The target was a winged helix-turn-helix transcriptional regulator from Fusobacterium.

Target sequence: MEESSLKDTLFSYMSRLHNKGDVFLCDELKKRGITGLVYSHISIIAILSIYKVLSMKEVSEKISKDKSTVTTLVNKLVKLGYVKKSISLEDKRVIFLSLEKKADEITEIISEVSQIFEKKVETILGPCDIDLLMRILNKLVNNF

Starting minibinder sequence: GLSPEEREEREERRKRRAREENDAAIINAALPMGDPKAREALERLKRRLEENGELSEAEQSRLSEIVYKIRKALEARQ

Folding the sequences together gives this model.
């Protein structure tokens, strides 16, 4: 199998596009003076922005990281003031996570970067093709 | 300018205000999605927040519990 053949697989394209997005977001954070966060920290902030309150277990499932890794990531976010923990009153083994107001500086950057990224994709594809892409991606994400 | 103590006090007031606004936003977003019992509990938390400017640790845990349960109930319908 030739090297170029491996680059043209669906898996390869998805991985490369994801990595371009990751690098772009991290660079934008650095430009704005936000350092010391890795992609997984940003992912946690993003899903907490969407779902408002998640358990530690749910965060682990959504970012596909084990409990010890999530604990380390969350503890840094708590130390930096982006995330707060609450213990469930019904089951004290359950820890809930939510965003603090300070996390708006991160979610605002995520929103800006997402808009810039979408504009780049739209310029490359055109408005009809980006609409089609979004429908295809939605179908794949929701049926996998 | 401001003394170190005055700067610290200003910073603490800003943090309390930001937390109050955040908690209020969470409560208001959850209110229309809850059943009657959840709405009553959220309205009680809203009144406590308005009266005290903050929620206690126990009230924070109760808010998180209510929001979590509303989301789980909505997901179960799908």
């Amino acid at each position: 199998m030739e090297e170029s053949s491996l680059k043209d697989t669906l898996f390869s394209y998805m991985s490369r596009l994801h990595n371009k997005g990751d690098v772009f977001l991290c660079d934008e954070l650095k430009k704005r003076g936000i350092t010391g966060l890795v992609y997984s920290h940003i992912s946690i902030i993003a899903i907490l922005s969407i779902y408002k309150v998640l358990s530690m277990k749910e965060v682990s499932e959504k970012i596909s990281k084990d409990k010890s890794t999530v604990t380390t990531l969350v503890n840094k976010l708590v130390k930096l003031g982006y995330v707060k923990k609450s213990i469930s009153l019904e089951d004290k083994r359950v820890i809930f996570l939510s965003l603090e107001k300070k996390a708006d500086e991160i979610t605002e950057i995520i929103s800006e970067v997402s808009q810039i990224f979408e504009k780049k994709v739209e310029t490359i594809l055109g408005p009809c093709d980006i609409d089609l892409l979004m429908r295809i991606l939605n179908k794949l994400v929701n049926n996998f | 300018g401001l003394s170190p103590e005055e700067r610290e006090e200003r910073e603490e007031r800003r943090k309390r205000r930001a937390r109050e606004e955040n908690d209020a936003a969470i409560i208001n977003a959850a209110l229309p999605m809850g059943d009657p019992k959840a709405r009553e509990a959220l309205e009680r938390l809203k009144r406590r927040l308005e009266e005290n400017g903050e929620l206690s640790e126990a009230e924070q845990s109760r808010l998180s519990e209510i929001v979590y349960k509303i989301r789980k109930a909505l997901e179960a319908r799908q």

All structures and binding outcomes described here were computed, not measured.

The first mutant carried S61T in binder helix 3, where serine hydrogen-bonded to the backbone of target I87 and lay against L89. Predicted binding was essentially unchanged, so S61 stayed. Threonine still touched L89 but lost the backbone bond, and the links from binder R19 to target E100 and binder S64 to target S86 also disappeared, at little apparent cost.

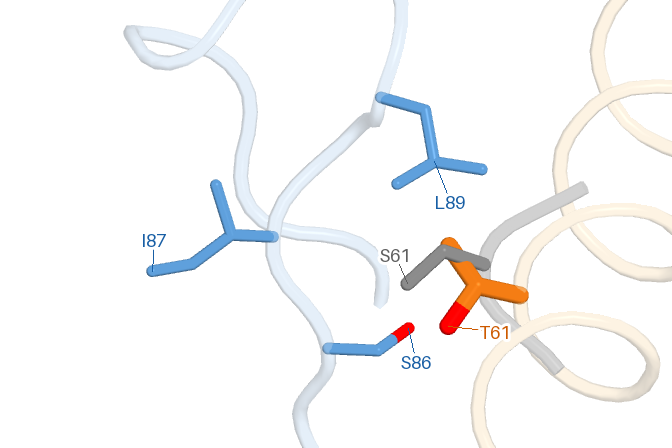
S61T with target S86, I87 and L89, showing the old side chain in gray, the new one in orange and target residues in blue. Here and below, any dashes link polar atoms that lie close in one sampled model; the text follows the consensus of the predictions, so the two can differ.

E65P replaced a helix 3 glutamate that hydrogen-bonded to target S88 and the L89 backbone and touched F96 and the like-charged E90. Predicted binding was greatly reduced. The binder could no longer be placed reliably, probably because proline both removed those bonds and disturbed the helix.

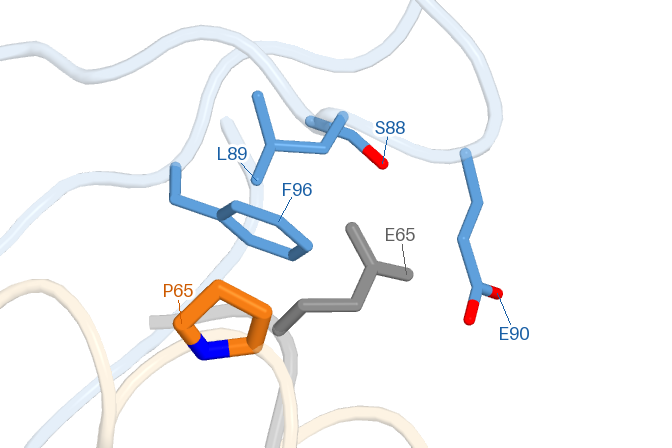
E65P with target S88, L89, E90 and F96.

S64A shortened a helix 3 serine that hydrogen-bonded to target S86 and rested on F96. Predicted binding improved, making this the best design so far. Alanine kept the F96 contact without the hydrogen bond. A small, nonpolar, helix-favoring residue may have suited the spot beside the aromatic ring better than a hydroxyl did.

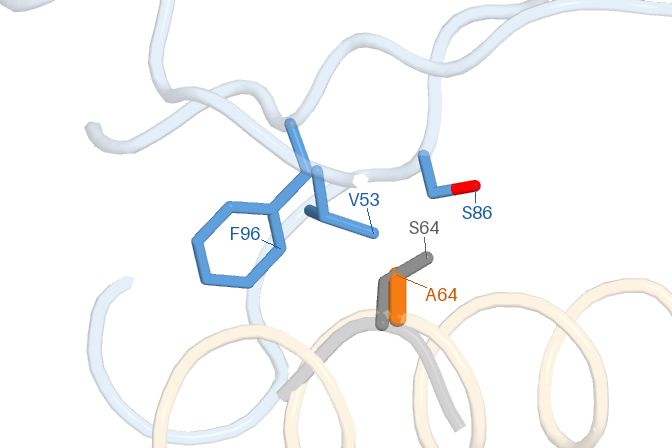
S64A with target V53, S86 and F96.

On the S64A background, K72A replaced a helix 3 lysine that formed a salt bridge with target E58. A large reduction in predicted binding followed. Alanine made no lasting contact with the target. Besides pairing with E58, the lysine may have offset the repulsion between that residue and binder E75.

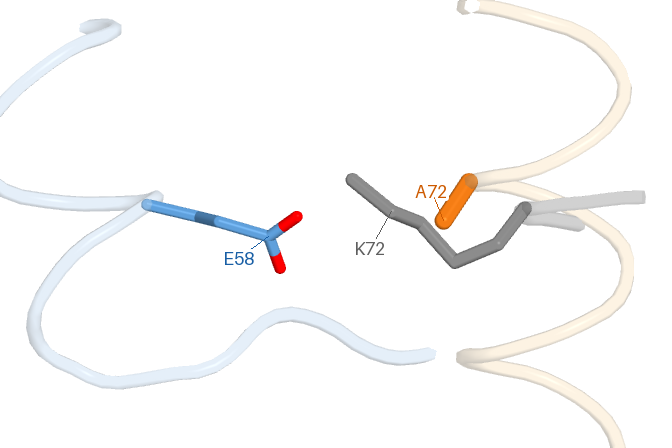
K72A with target E58.

In helix 1, R19Y exchanged an arginine that paired with target E100 for tyrosine. The mutation reduced predicted binding. The ring found no stable partner, suggesting that aromatic bulk could not stand in for a long, positively charged side chain here.

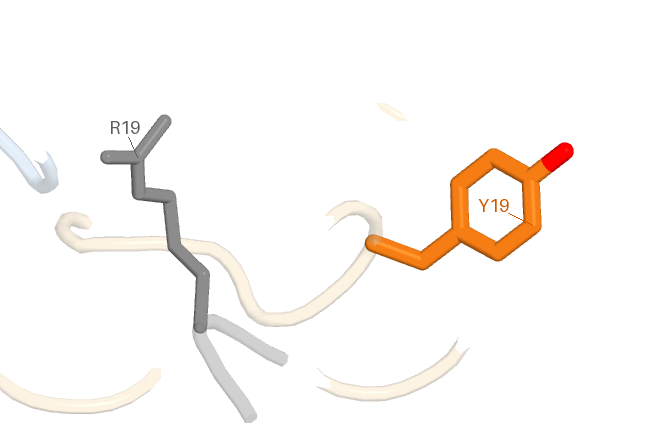
R19Y, with the old binder laid onto the new pose and no target residue close enough to draw.

One turn along helix 1, D23T altered an aspartate that formed a salt bridge with target K84. Predicted binding was reduced. Threonine did not engage the target, and binder A18, R19 and N22 lost their respective links to target K101, E100 and L99. These wider losses suggested that the aspartate helped to position this stretch of the helix.

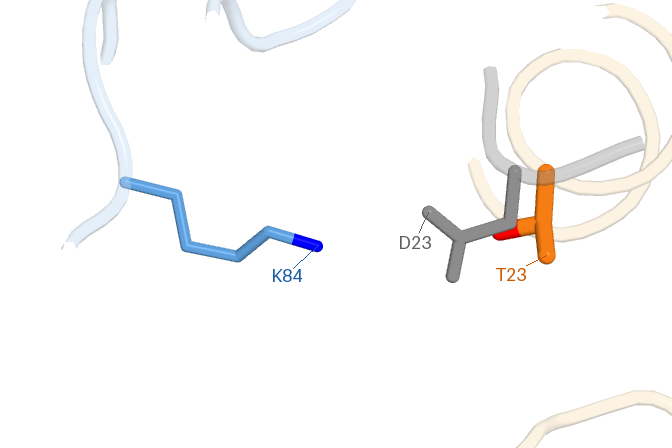
D23T with target K84.

N22D changed a helix 1 asparagine that hydrogen-bonded to the backbone of target L99 and lay against E100 and K101. Predicted binding was sharply reduced. Aspartate touched K101 and bonded to its backbone, but it also placed a negative charge near E100, which lost its salt bridge to binder R19. That charge conflict was the likely cause.

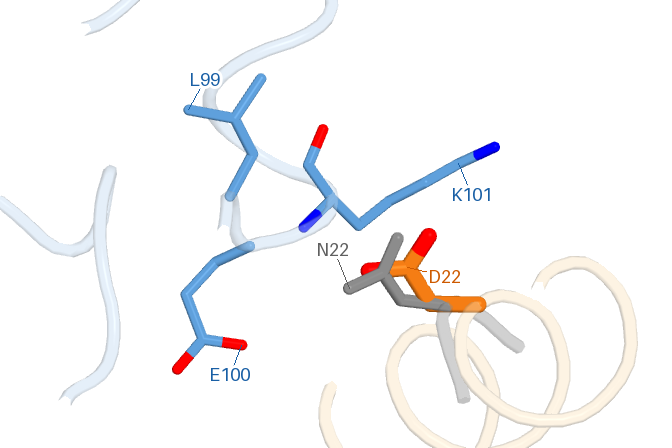
N22D with target L99, E100 and K101.

R16A trimmed a helix 1 arginine that had no persistent contact with the target. It left predicted binding about the same and was not kept. Alanine made no contact either, as expected of a position outside the interface.

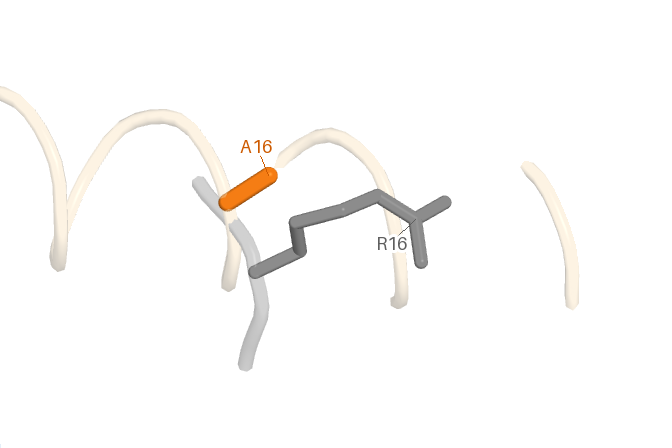
R16A, with no target residue close enough to draw.

E65R reversed the charge of the helix 3 glutamate that bonded to target S88 and L89 and lay against E90 and F96. This greatly reduced predicted binding. No reliable bound arrangement emerged. Although arginine might have been expected to attract E90, the glutamate's fit and ability to accept hydrogen bonds apparently mattered more.

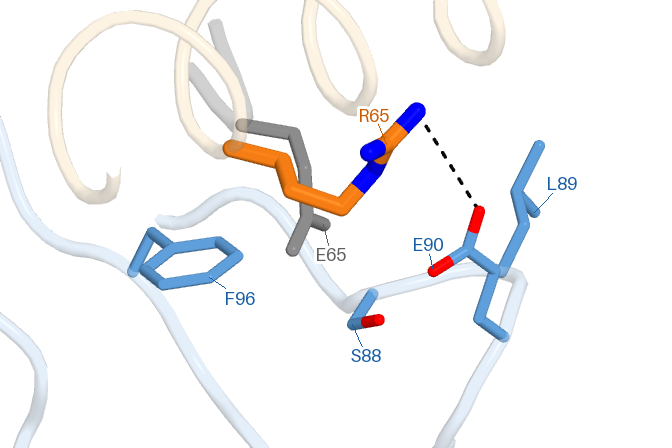
E65R with target S88, L89, E90 and F96.

E65M put a flexible, uncharged side chain in place of the same glutamate, the partner of target S88 and L89. Again, predicted binding was much reduced. Methionine touched only target E90, so relief from the like charge seemed not to repay the loss of the hydrogen bonds and the F96 contact.

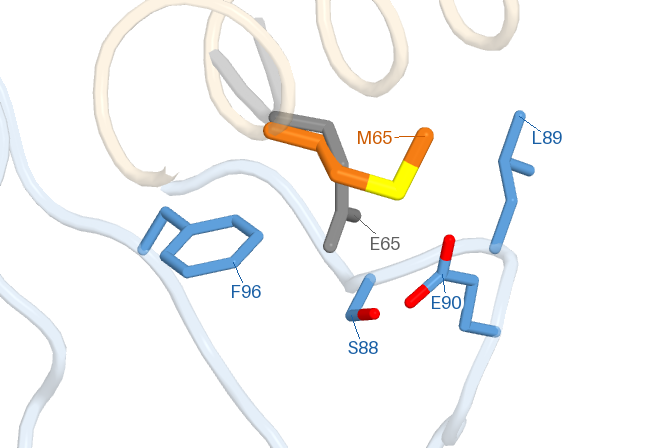
E65M with target S88, L89, E90 and F96.

N22V replaced the helix 1 asparagine that bonded to the target's L99 backbone and touched E100 and K101. Predicted binding improved, and S64A+N22V became the best design so far. Valine gave up the backbone bond but stayed against E100 and K101. Binder E21 gained a salt bridge with target K101, while binder D23 lost its own with target K84. A compact nonpolar group probably suited the hydrocarbon stems of E100 and K101, without the repulsion that aspartate brought.

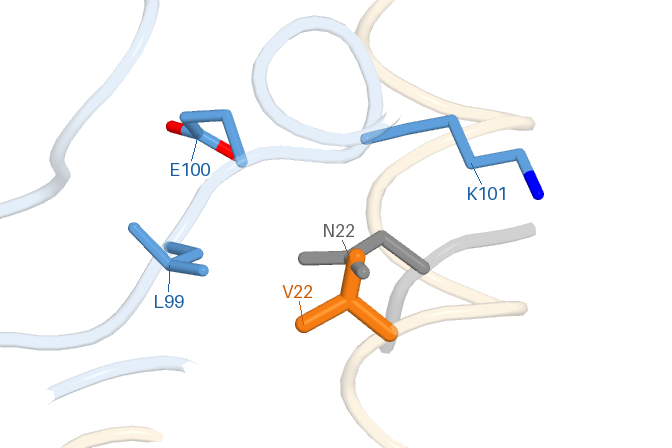
N22V with target L99, E100 and K101.

In that design, E57 of binder helix 3 formed a salt bridge with target K84, and E57L swapped it for leucine. With predicted binding effectively unchanged, the glutamate stayed. Leucine had no stable target contact, implying that the bridge contributed little, as is common for ion pairs exposed to water.

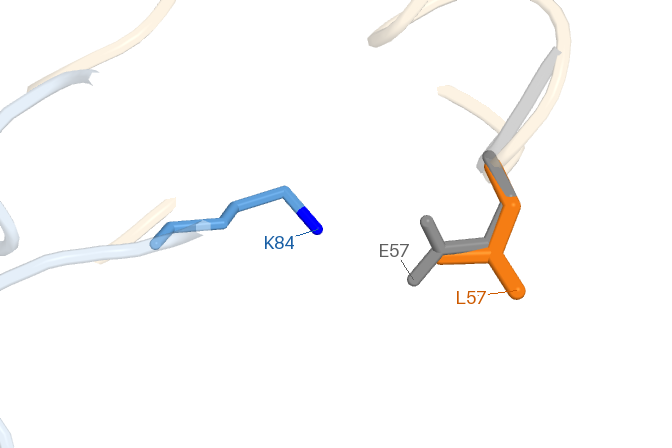
E57L with target K84.

E20Q neutralized a helix 1 glutamate that made no lasting contact with the target. The mutation improved predicted binding, so S64A+N22V+E20Q went forward as the best design so far. Glutamine did not engage the target either, and the contacts did not explain the gain.

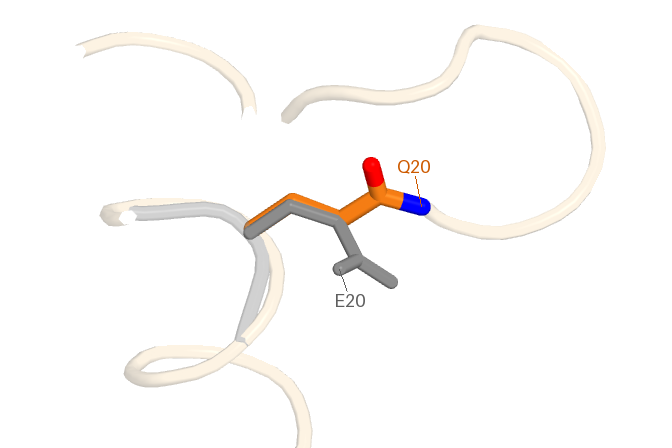
E20Q, with no target residue close enough to draw.

D23Q changed the helix 1 aspartate, which by then had no regular partner on the target. Predicted binding was strongly reduced. Glutamine found no partner either, and binder R19 lost its contacts with target K84, S98 and E100. As with D23T, the damage appeared to be indirect, perhaps because the aspartate held R19 in place from one turn away.

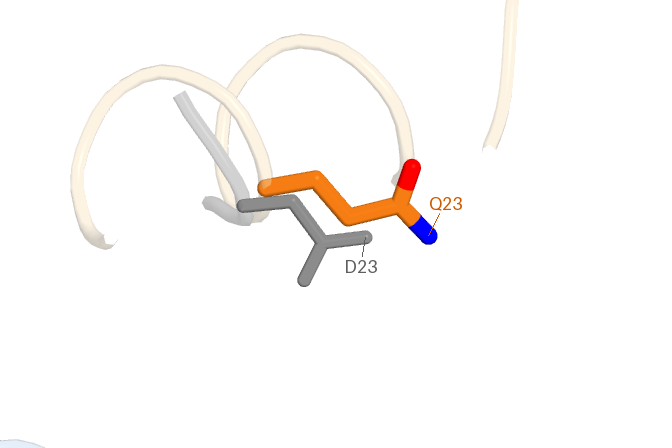
D23Q, with no target residue close enough to draw.

S56T added a methyl group to a serine in the loop before helix 3 that had no sustained target contact. Predicted binding showed no real change, and S56 was retained. Threonine also stayed clear of the target, so the extra bulk probably had little to act on.

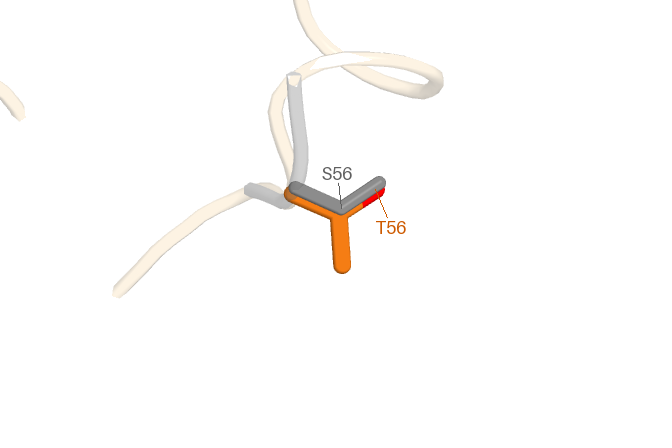
S56T, with no target residue close enough to draw.

E65L replaced the helix 3 glutamate, which in this design hydrogen-bonded to target S88 and touched E90 and F96. The result was reduced predicted binding. Leucine preserved the contacts with E90 and F96 but could not bond to S88, and binder I26 lost touch with target V53. Nonpolar packing seemed to replace only part of what glutamate provided.

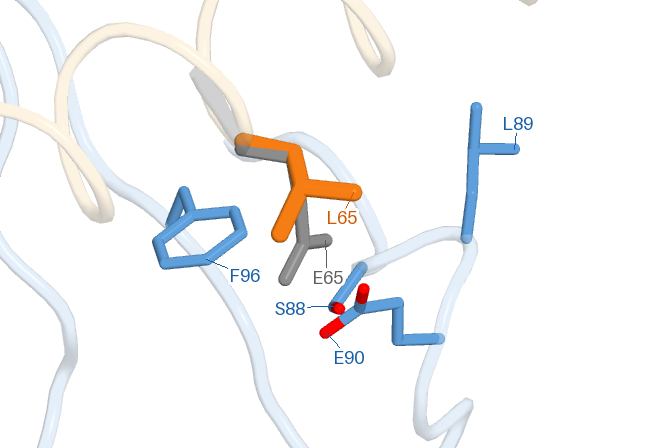
E65L with target S88, L89, E90 and F96.

E21K reversed the charge of a helix 1 glutamate that paired with target K101. Predicted binding was about the same, and the mutation was not carried forward. Lysine made no stable contact, which suggested that this salt bridge was dispensable and was probably not the source of the gain from N22V.

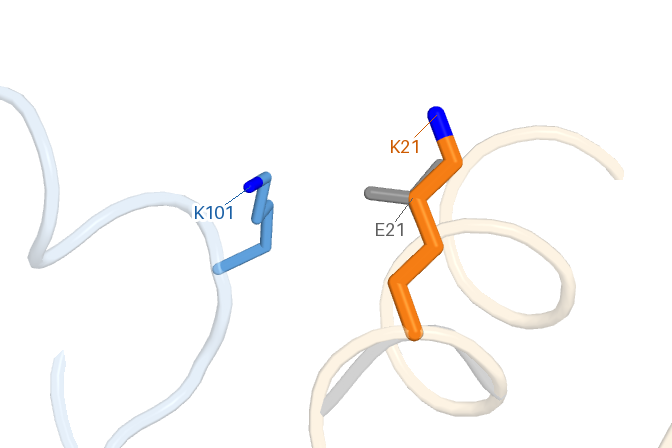
E21K with target K101.

The best design overall was S64A+N22V+E20Q, with a confidently modelled interface and greatly improved predicted binding relative to the start.

Final sequence: GLSPEEREEREERRKRRARQEVDAAIINAALPMGDPKAREALERLKRRLEENGELSEAEQSRLAEIVYKIRKALEARQ

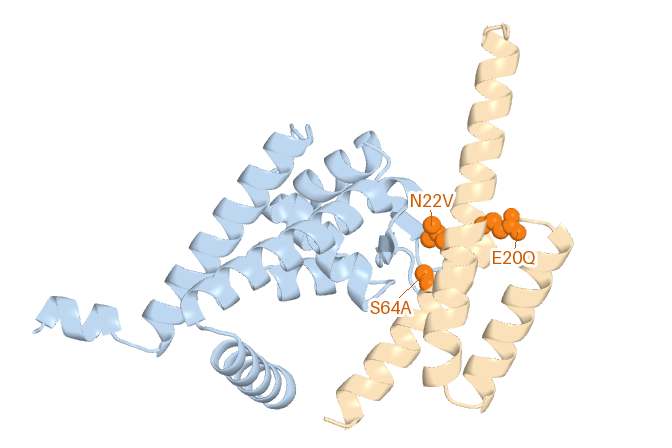
The whole final complex, with the target in pale blue, the binder in pale orange and the side chains changed by S64A+N22V+E20Q as orange spheres.

On binder helix 3, the predictions favored a small nonpolar residue at 64 against target V53 and F96, glutamate at 65 to accept a hydrogen bond from target S88, and a positive charge at 72 facing target E58. Binder Q60, V67, Y68, K69 and R71 also lined the interface but were never varied. On helix 1, they favored arginine at 19 reaching target S98, L99 and E100, a compact nonpolar residue at 22 against target E100 and K101, and aspartate at 23, apparently as support for R19. Glutamine was preferred to glutamate at 20 for no visible reason, while positions 16, 21, 56, 57 and 61 each tolerated the one substitution tried.

The predictions argued against a negative charge at binder position 22, against giving up R19, D23 or K72, and against proline, arginine, methionine or leucine at 65. Modelled charge pairs alone were an uneven guide: the salt bridges of binder E21 and E57 were expendable, whereas E65 outperformed every replacement tried despite sitting beside target E90.